# Shaping a minibinder against a DUF4440 protein

The target is a DUF4440 domain-containing protein from Amycolatopsis. Its binding site spans several strands and adjoining loops, where valines lie among arginines and small polar residues.

Target sequence: MLRPSAGANFEGVETFEELLTRWRDAEARGDARAWEPLLAADFRGDGPAGRVLGKADWPGRAPSGAFRWTILRVTPSVGVATGHRDGAGCTVVAARRAGRWQIVNVQRGS

Starting 73-residue minibinder: SNKTPEELRDEISREFSKAEDKVYSSKLSEEEKEKLLDELYRLAEDVFGDPNLPKERLEEIVKQLKEIIEKAN

A model of the two together, with the target as the first chain:
Amino acid sequence: MLRPSAGANFEGVETFEELLTRWRDAEARGDARAWEPLLAADFRGDGPAGRVLGKADWPGRAPSGAFRWTILRVTPSVGVATGHRDGAGCTVVAARRAGRWQIVNVQRGS
Amino acid sequence: SNKTPEELRDEISREFSKAEDKVYSSKLSEEEKEKLLDELYRLAEDVFGDPNLPKERLEEIVKQLKEIIEKAN
């Protein structure tokens, strides 16, 4: 075998869809230790009451309505998806930096 | 402008989402839509792929996003 068939690389997320799946599952569990590393250091997201939050202030949640998405575009370095998170529309932007995918932005929409 | 780089990046995120929504919902031909989407996602690679862009480049990207929005009207 030229490479192991073991699970994903634990040092980095290799695809945009894997990133979204891990983020959804970690948020559904309320597991900040799991979702926090998925956010870029410069992450900005729309929080409650319409305030833009950085990574340190991002609230985890255990939503009854898990994030569901449609991928609009994936390039070698950027991924964009829209969908619903906690019953509200949102757009998620991720970037591939230094060989790993990270969430850079979450924008709430109507 | 007198905006900080962080304020410009927040504006870019809003304008990017708006531009994307406008192009997808526009009545432009499929050829023109794909041209604008290609431009849009190149800008996204520049700004979201590099956390250290100089302020002047961020200002240019805001202007370019607003131009895409206008073309999609």
């Amino acid at each position: 075998m030229l490479r192991p068939s073991a699970g994903a690389n634990f040092e980095g997320v290799e695809t945009f869809e894997e990133l979204l799946t891990r983020w959804r599952d970690a948020e559904a569990r309320g597991d900040a230790r799991a979702w926090e590393p998925l956010l870029a250091a410069d992450f900005r997201g729309d929080g409650p009451a319409g305030r833009v939050l950085g990574k340190a202030d991002w609230p985890g949640r255990a939503p009854s309505g898990a994030f569901r998405w449609t991928i609009l575009r994936v390039t070698p370095s950027v991924g964009v998806a829209t969908g619903h998170r906690d019953g509200a529309g949102c757009t998620v932007v991720a970037a591939r930096r230094a060989g790993r995918w990270q969430i850079v932005n979450v924008q709430r929409g109507s | 402008s007198n905006k900080t780089p962080e304020e410009l990046r927040d504006e870019i995120s809003r304008e990017f989402s708006k531009a994307e929504d406008k192009v997808y919902s526009s009545k432009l031909s499929e050829e023109e839509k794909e041209k604008l989407l290609d431009e849009l996602y190149r800008l996204a690679e520049d700004v979201f792929g590099d956390p250290n862009l100089p302020k002047e480049r961020l200002e240019e990207i805001v202007k370019q996003l607003k131009e895409i929005i206008e073309k999609a009207n």

Every structure and outcome here is computed, and none comes from measurement.

The binder starts with two helices against the site. Helix 1 places F16 on target V80 and V93, while helix 2 runs from target R73 to R97. Each trial makes replacements in the current lead, the best binder so far, and is judged against it.

## Around the end of helix 2

Trial 1. Is binding preserved with G49→I?

Prediction: No, it is greatly reduced. Binder G49 only grazes target A95 and R97, and the isoleucine variant has no reliable placement on the target. A branched side chain may be too bulky here.

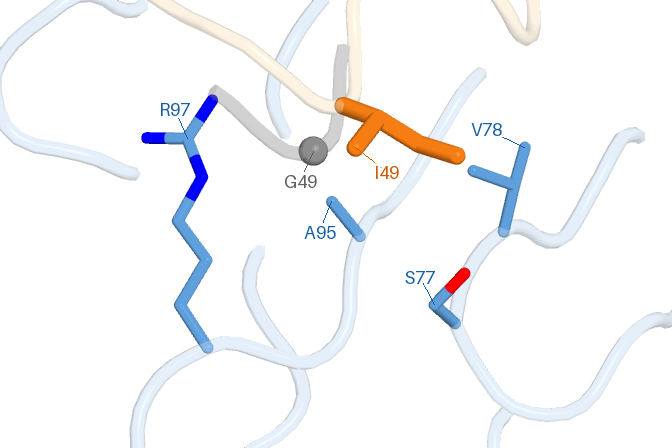
G49→I near target S77, V78, A95 and R97, with the old side chain gray, the new one orange and target residues blue. Each close-up shows one of several predicted models, with close polar atoms joined by dashes; the description keeps to bonds found in a majority of the models.

Trial 2. How does Y24→W + E45→H compare with the current lead?

Prediction: It probably falls far short. Binder Y24 brushes target L72, while E45 hydrogen-bonds to target T75 and S77 and rests against T75 and V78. The variant yields no trustworthy complex, and neither replacement can be singled out.

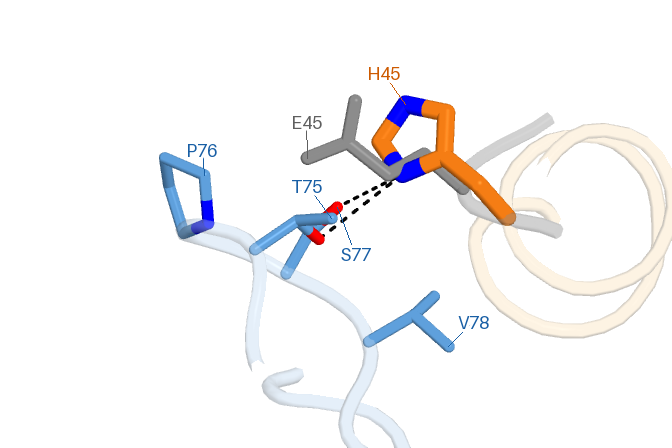
E45→H beside target T75, P76, S77 and V78.

Trial 3. What does E45→F + F48→L do to affinity?

Prediction: Affinity drops sharply, and no convincing binding arrangement emerges. Phenylalanine cannot make the side-chain hydrogen bonds of binder E45, and leucine offers less surface than F48, which lies against target V93 and V104. Either could contribute.

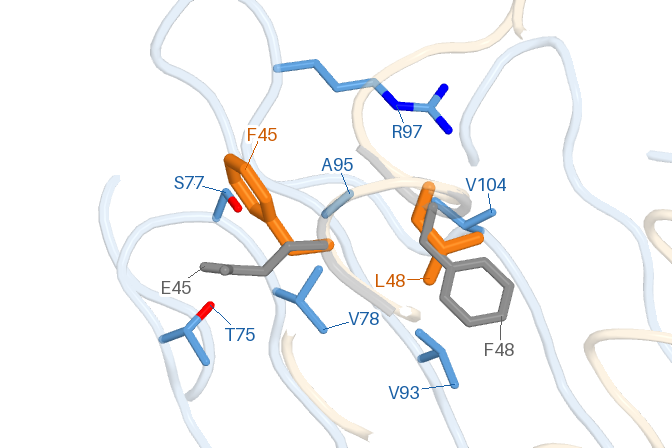
E45→F + F48→L, laid onto the earlier design's pose, near target T75, S77, V93 and V104.

Trial 4. Does binding survive G49→A?

Prediction: It survives and improves. Binder A49 keeps the light contact with target A95 and R97 and extends it to S77 and V78. Binder E45 shifts its packing from target T75 and V78 to S77, and binder F48 leaves target V104. A methyl group may fill a small gap while steadying the helix. G49→A is carried forward.

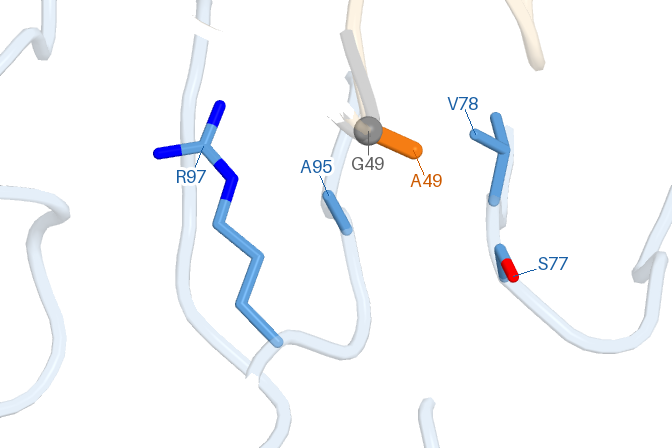
G49→A among target S77, V78, A95 and R97.

Trial 5. How does A49→Y fare against the current lead?

Prediction: It probably does much worse. The tyrosine presses against target S77 and forms a backbone hydrogen bond with R97. Binder S17, E20 and D21 gain hydrogen bonds, but E20 leaves target L72 and binder E34 loses its salt bridge to target R73. Such distant changes suggest that the ring displaces the binder. Like isoleucine, it seems too large.

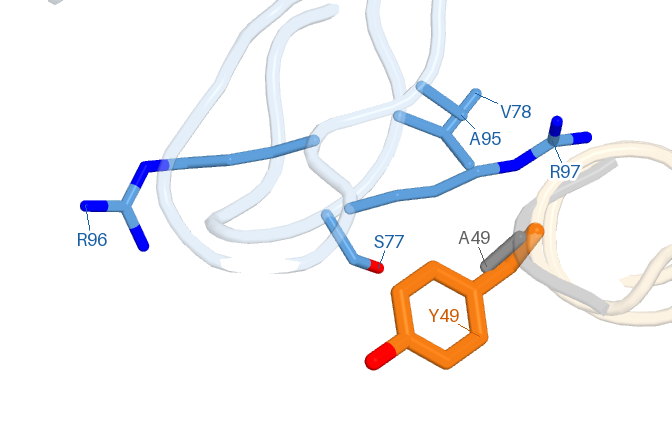
A49→Y near target S77, V78, A95 and R97.

## Helix 1 and the target's T75 loop

Trial 6. What effect does S17→H have on affinity?

Prediction: Affinity increases. Binder S17 scarcely reaches target T91 and Q107, whereas histidine settles against both. Its polar ring plausibly suits these polar neighbours while covering more surface. Binder E45 trades its packing on target S77 for T75 and V78, and binder F48 regains target V104. S17→H joins the current lead.

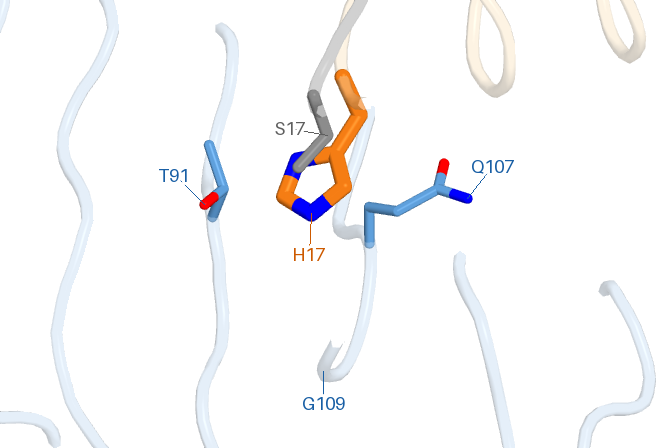
S17→H beside target T91, Q107 and G109.

Trial 7. Is binding maintained with E45→F?

Prediction: No, it is severely reduced, with no dependable placement of the binder. Glutamate can accept hydrogen bonds from the hydroxyls of target T75 and S77, and phenylalanine cannot. This replacement alone could account for the result of trial 3, which leaves F48→L unresolved.

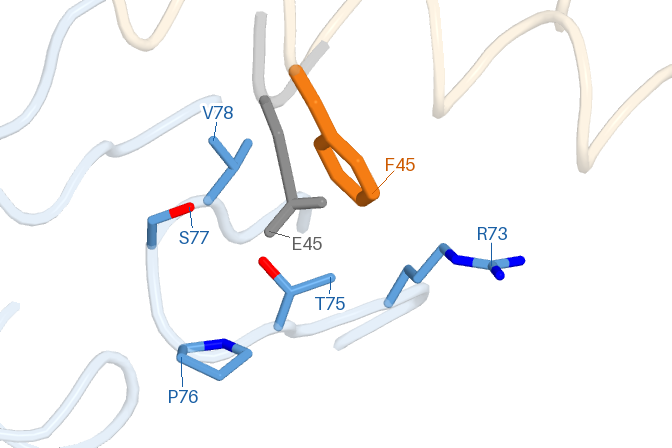
E45→F near target R73, T75, S77 and V78.

Trial 8. How does Y24→K measure up to the current lead?

Prediction: It probably underperforms by a wide margin. Binder Y24 now lies against target L72, whereas lysine only skims T82 and T91. Binder S13 and R14 gain contact around target V52, but binder F16, H17 and E20 lose their packing against target V80, T91 and L72, respectively. The ring may help hold helix 1 in position.

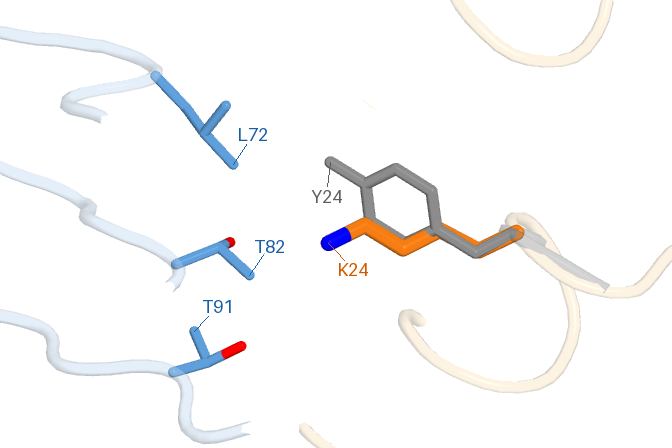
Y24→K near target L72, T82 and T91, with the old binder laid onto the new pose.

Trial 9. How does D10→N affect affinity?

Prediction: Affinity decreases. Binder D10 forms a salt bridge with target R44, while asparagine makes only glancing contact with R44 and V52. The two side chains are similar in size, so the missing negative charge is the likely cause.

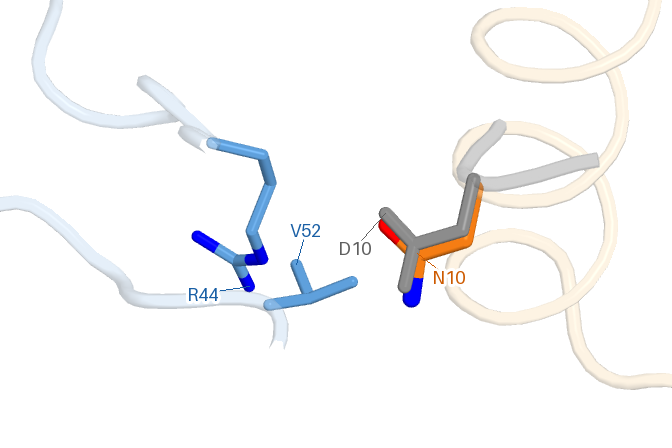
D10→N beside target R44 and V52.

## On and around the valine patch

Trial 10. Is binding preserved with A44→L?

Prediction: No, it is reduced. Binder A44 just reaches target V78. Leucine sits against both V78 and V93, but binder F16 loses its own contact with V93. The added bulk seems to compete with an existing hydrophobic contact.

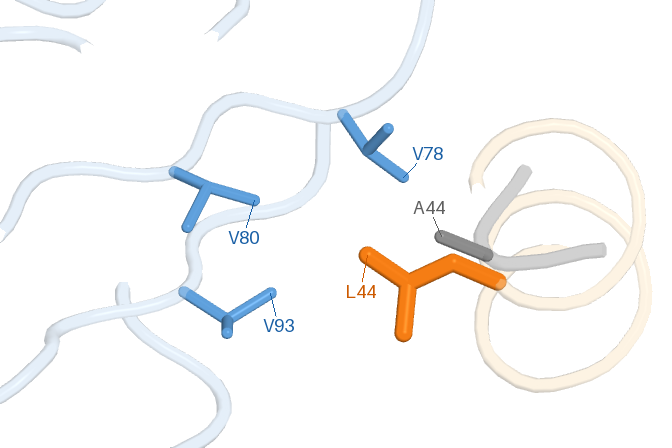
A44→L near target V78, V80 and V93.

Trial 11. How does Y41→F + E45→F compare with the current lead?

Prediction: It probably performs far worse, and no credible complex forms. Binder Y41, which lies across target R73 and V80, gives up its hydroxyl, and E45 gives up the carboxylate facing target T75 and S77. Since E45→F is so damaging alone, this says little about the hydroxyl.

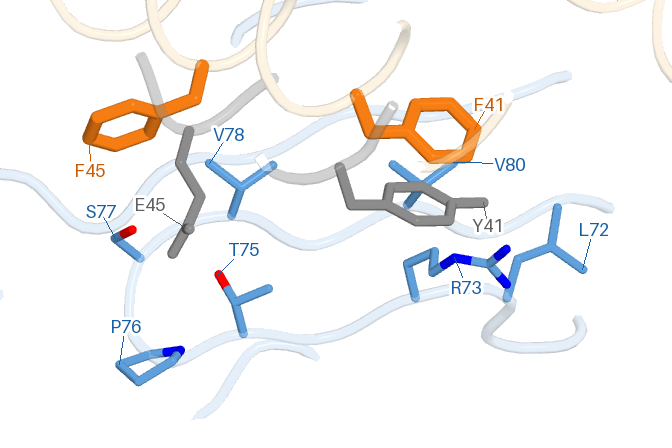
Y41→F + E45→F near target R73, T75, S77 and V80.

Trial 12. What does E20→Y do to affinity?

Prediction: Affinity falls steeply. Tyrosine keeps the contact that binder E20 makes with target L72 and adds V80, while binder E45 loses its packing against target T75. These modest changes do not explain so large a drop.

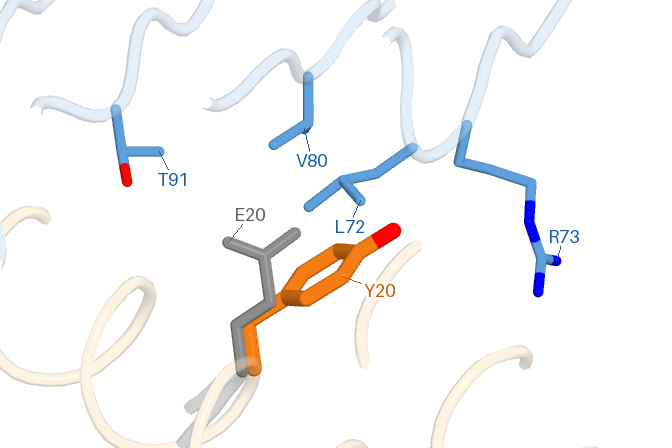
E20→Y near target L72, R73, V80 and T91.

Trial 13. Does binding hold up with F16→I?

Prediction: No, it is much reduced. Binder F16 covers target V80 and V93, but isoleucine finds no lasting contact. Binder H17 swaps packing for a hydrogen bond at target T91, and binder E45 and F48 pick up packing against target S77 and N105. Isoleucine is hydrophobic too, so it probably lacks the ring's reach or shape.

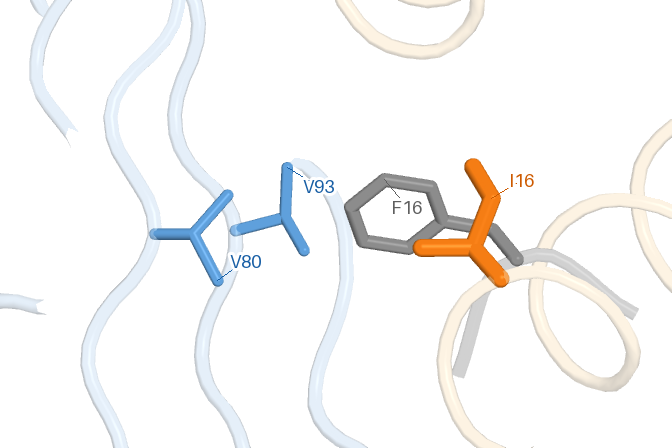
F16→I facing target V80 and V93.

Trial 14. How does D21→R + E45→F fare against the current lead?

Prediction: It probably lags far behind. Binder D21 has no stable partner, whereas arginine reaches target S110. Binder F45 spreads over target R73, T75, V78 and V80 without the glutamate's hydrogen bonds, and binder E20 leaves target L72. Given trial 7, the extra packing likely cannot make up for those bonds.

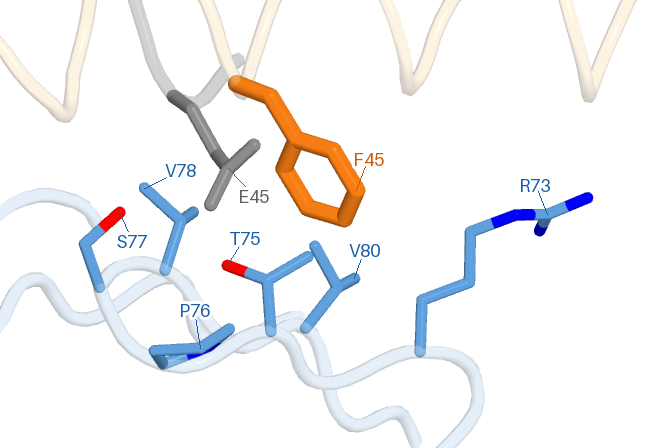
E45→F against target R73, T75, V78 and V80.

Trial 15. What effect does S13→A + E45→F have on affinity?

Prediction: Affinity decreases greatly, and the binder's position becomes uncertain. In the current lead, binder S13 only brushes target N105 and Q107, while E45 hydrogen-bonds to target T75 and S77. The known cost of E45→F masks any effect of the alanine.

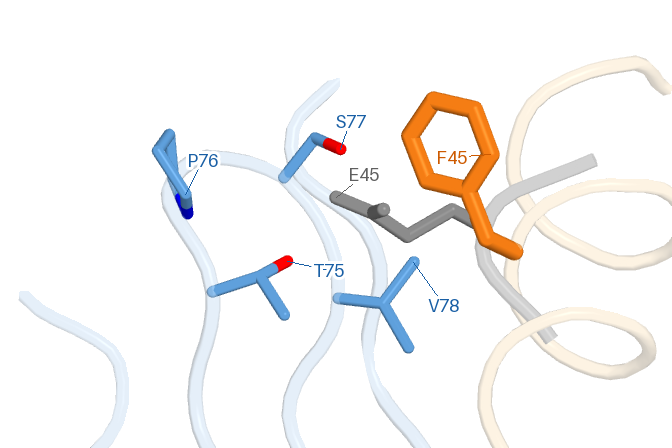
E45→F beside target T75, P76, S77 and V78.

## The flanks at target Q107 and R73

Trial 16. Is binding preserved with S13→A + D21→R?

Prediction: It is preserved and improved. Binder A13 grazes target N105 and Q107 just as serine does. Binder R21 spans a gap that aspartate leaves open, hydrogen-bonding to target Q107 and resting against S110. Binder Y24 gains a hydrogen bond to the backbone of target L72, and binder Y41 extends onto target T75 and V78. Arginine's reach is a plausible explanation, but neither replacement is tested alone. Both are carried forward.

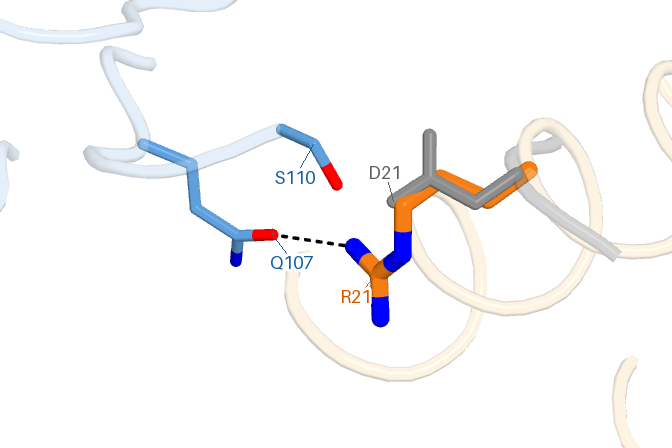
D21→R beside target Q107 and S110.

Trial 17. How does Y41→V + A44→I compare with the current lead?

Prediction: It probably underperforms. Binder Y41 covers target R73, T75, V78 and V80, of which valine retains only R73. Binder I44 touches target V78 less than alanine now does. Despite new contacts elsewhere, binder F16 leaves target V93, and binder H17 and R21 lose hydrogen bonds to target N105 and Q107. The lost ring, the bulk at position 44 or both may be responsible.

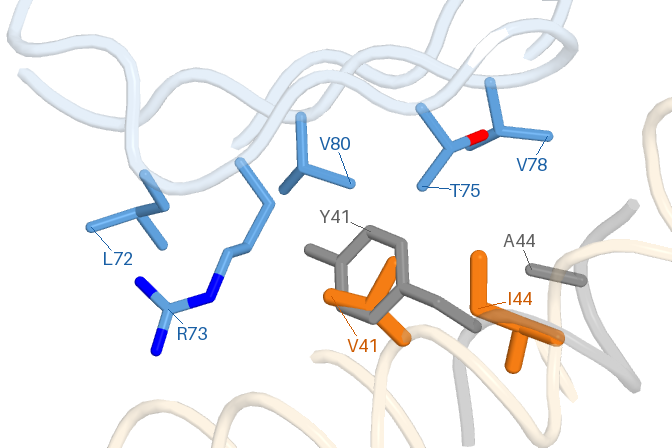
Y41→V + A44→I near target R73, T75, V78 and V80.

Trial 18. How does E34→S + L37→Y affect affinity?

Prediction: There is no discernible effect. Binder S34 gives up the salt bridge to target R73, and Y37 touches R73 more lightly than leucine. Binder R21 and Y24 lose hydrogen bonds, and binder R9 approaches the like-charged target R97. The contacts do not explain this tolerance, though binder D38 still pairs with target R73. The current lead stays.

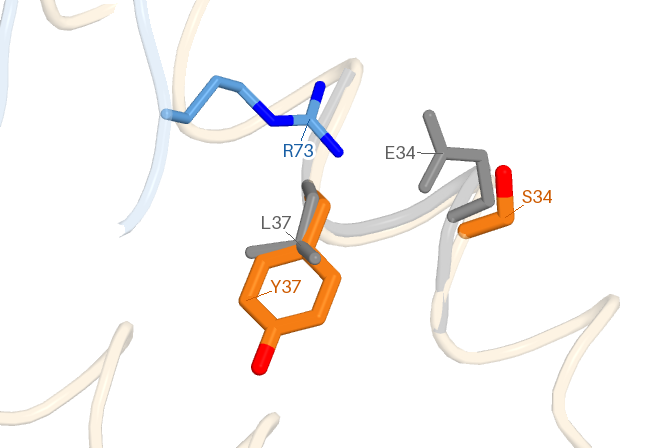
E34→S + L37→Y beside target R73.

Trial 19. Is binding maintained with Y41→Q?

Prediction: No, it is reduced. Glutamine lies against target T75 and hydrogen-bonds to it and to the V78 backbone, but lacks tyrosine's packing against R73, V78 and V80. Binder E20 loses its packing and Y24 its hydrogen bond at target L72, and binder R21 loses its bond to target Q107. Broad ring contact appears to matter more here than added polar bonds.

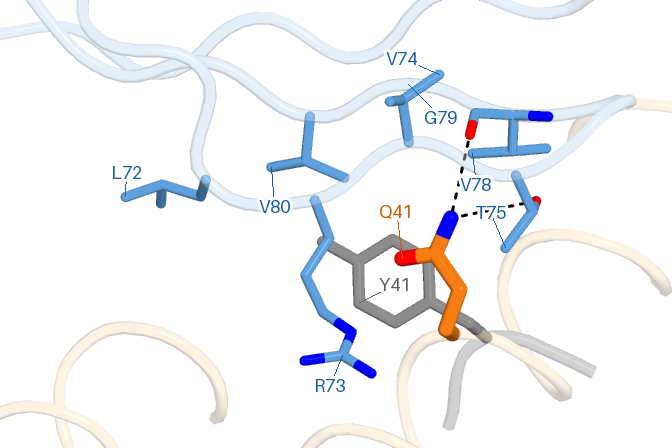
Y41→Q near target R73, T75, V78 and V80.

## The whole interface

The best design comes from trial 16 and carries S13→A + S17→H + D21→R + G49→A. It is predicted to bind far better than the start, with a confidently modelled interface.

Final sequence: SNKTPEELRDEIAREFHKAERKVYSSKLSEEEKEKLLDELYRLAEDVFADPNLPKERLEEIVKQLKEIIEKAN

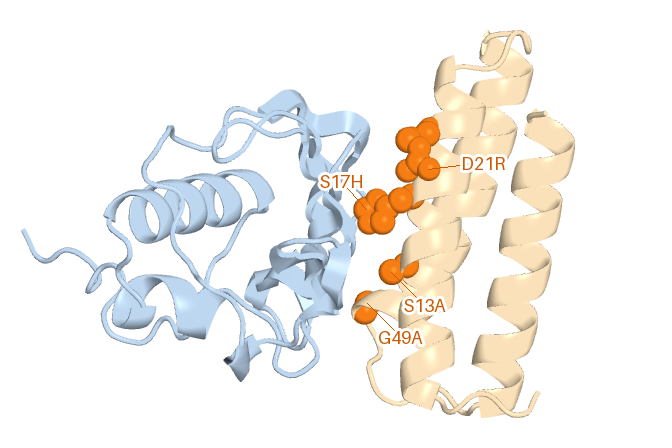
The final complex, with the target pale blue, the binder pale orange and the side chains that differ from the start as orange spheres.

## What this target wants from a binder

The predictions favor aromatic rings at binder F16, over target V80 and V93, at binder Y41, across target R73 to V80, and at binder Y24, against target L72. Binder F48 also covers target V93, although its role is never isolated.

Around this core, they favor glutamate at binder position 45 for target T75 and S77, aspartate at 10 for target R44, and histidine at 17 for target T91, N105 and Q107. Arginine at 21, reaching target Q107 and S110, is favored together with alanine at 13. Near target R73, binder positions 34 and 37 tolerate the one joint change tried.

They also favor alanine at binder positions 44 and 49. What they disfavor is bulk at those two positions, tyrosine in place of binder E20, and a hydrophobic ring in place of binder E45. On this target, a larger side chain is not expected to help merely because it touches more surface.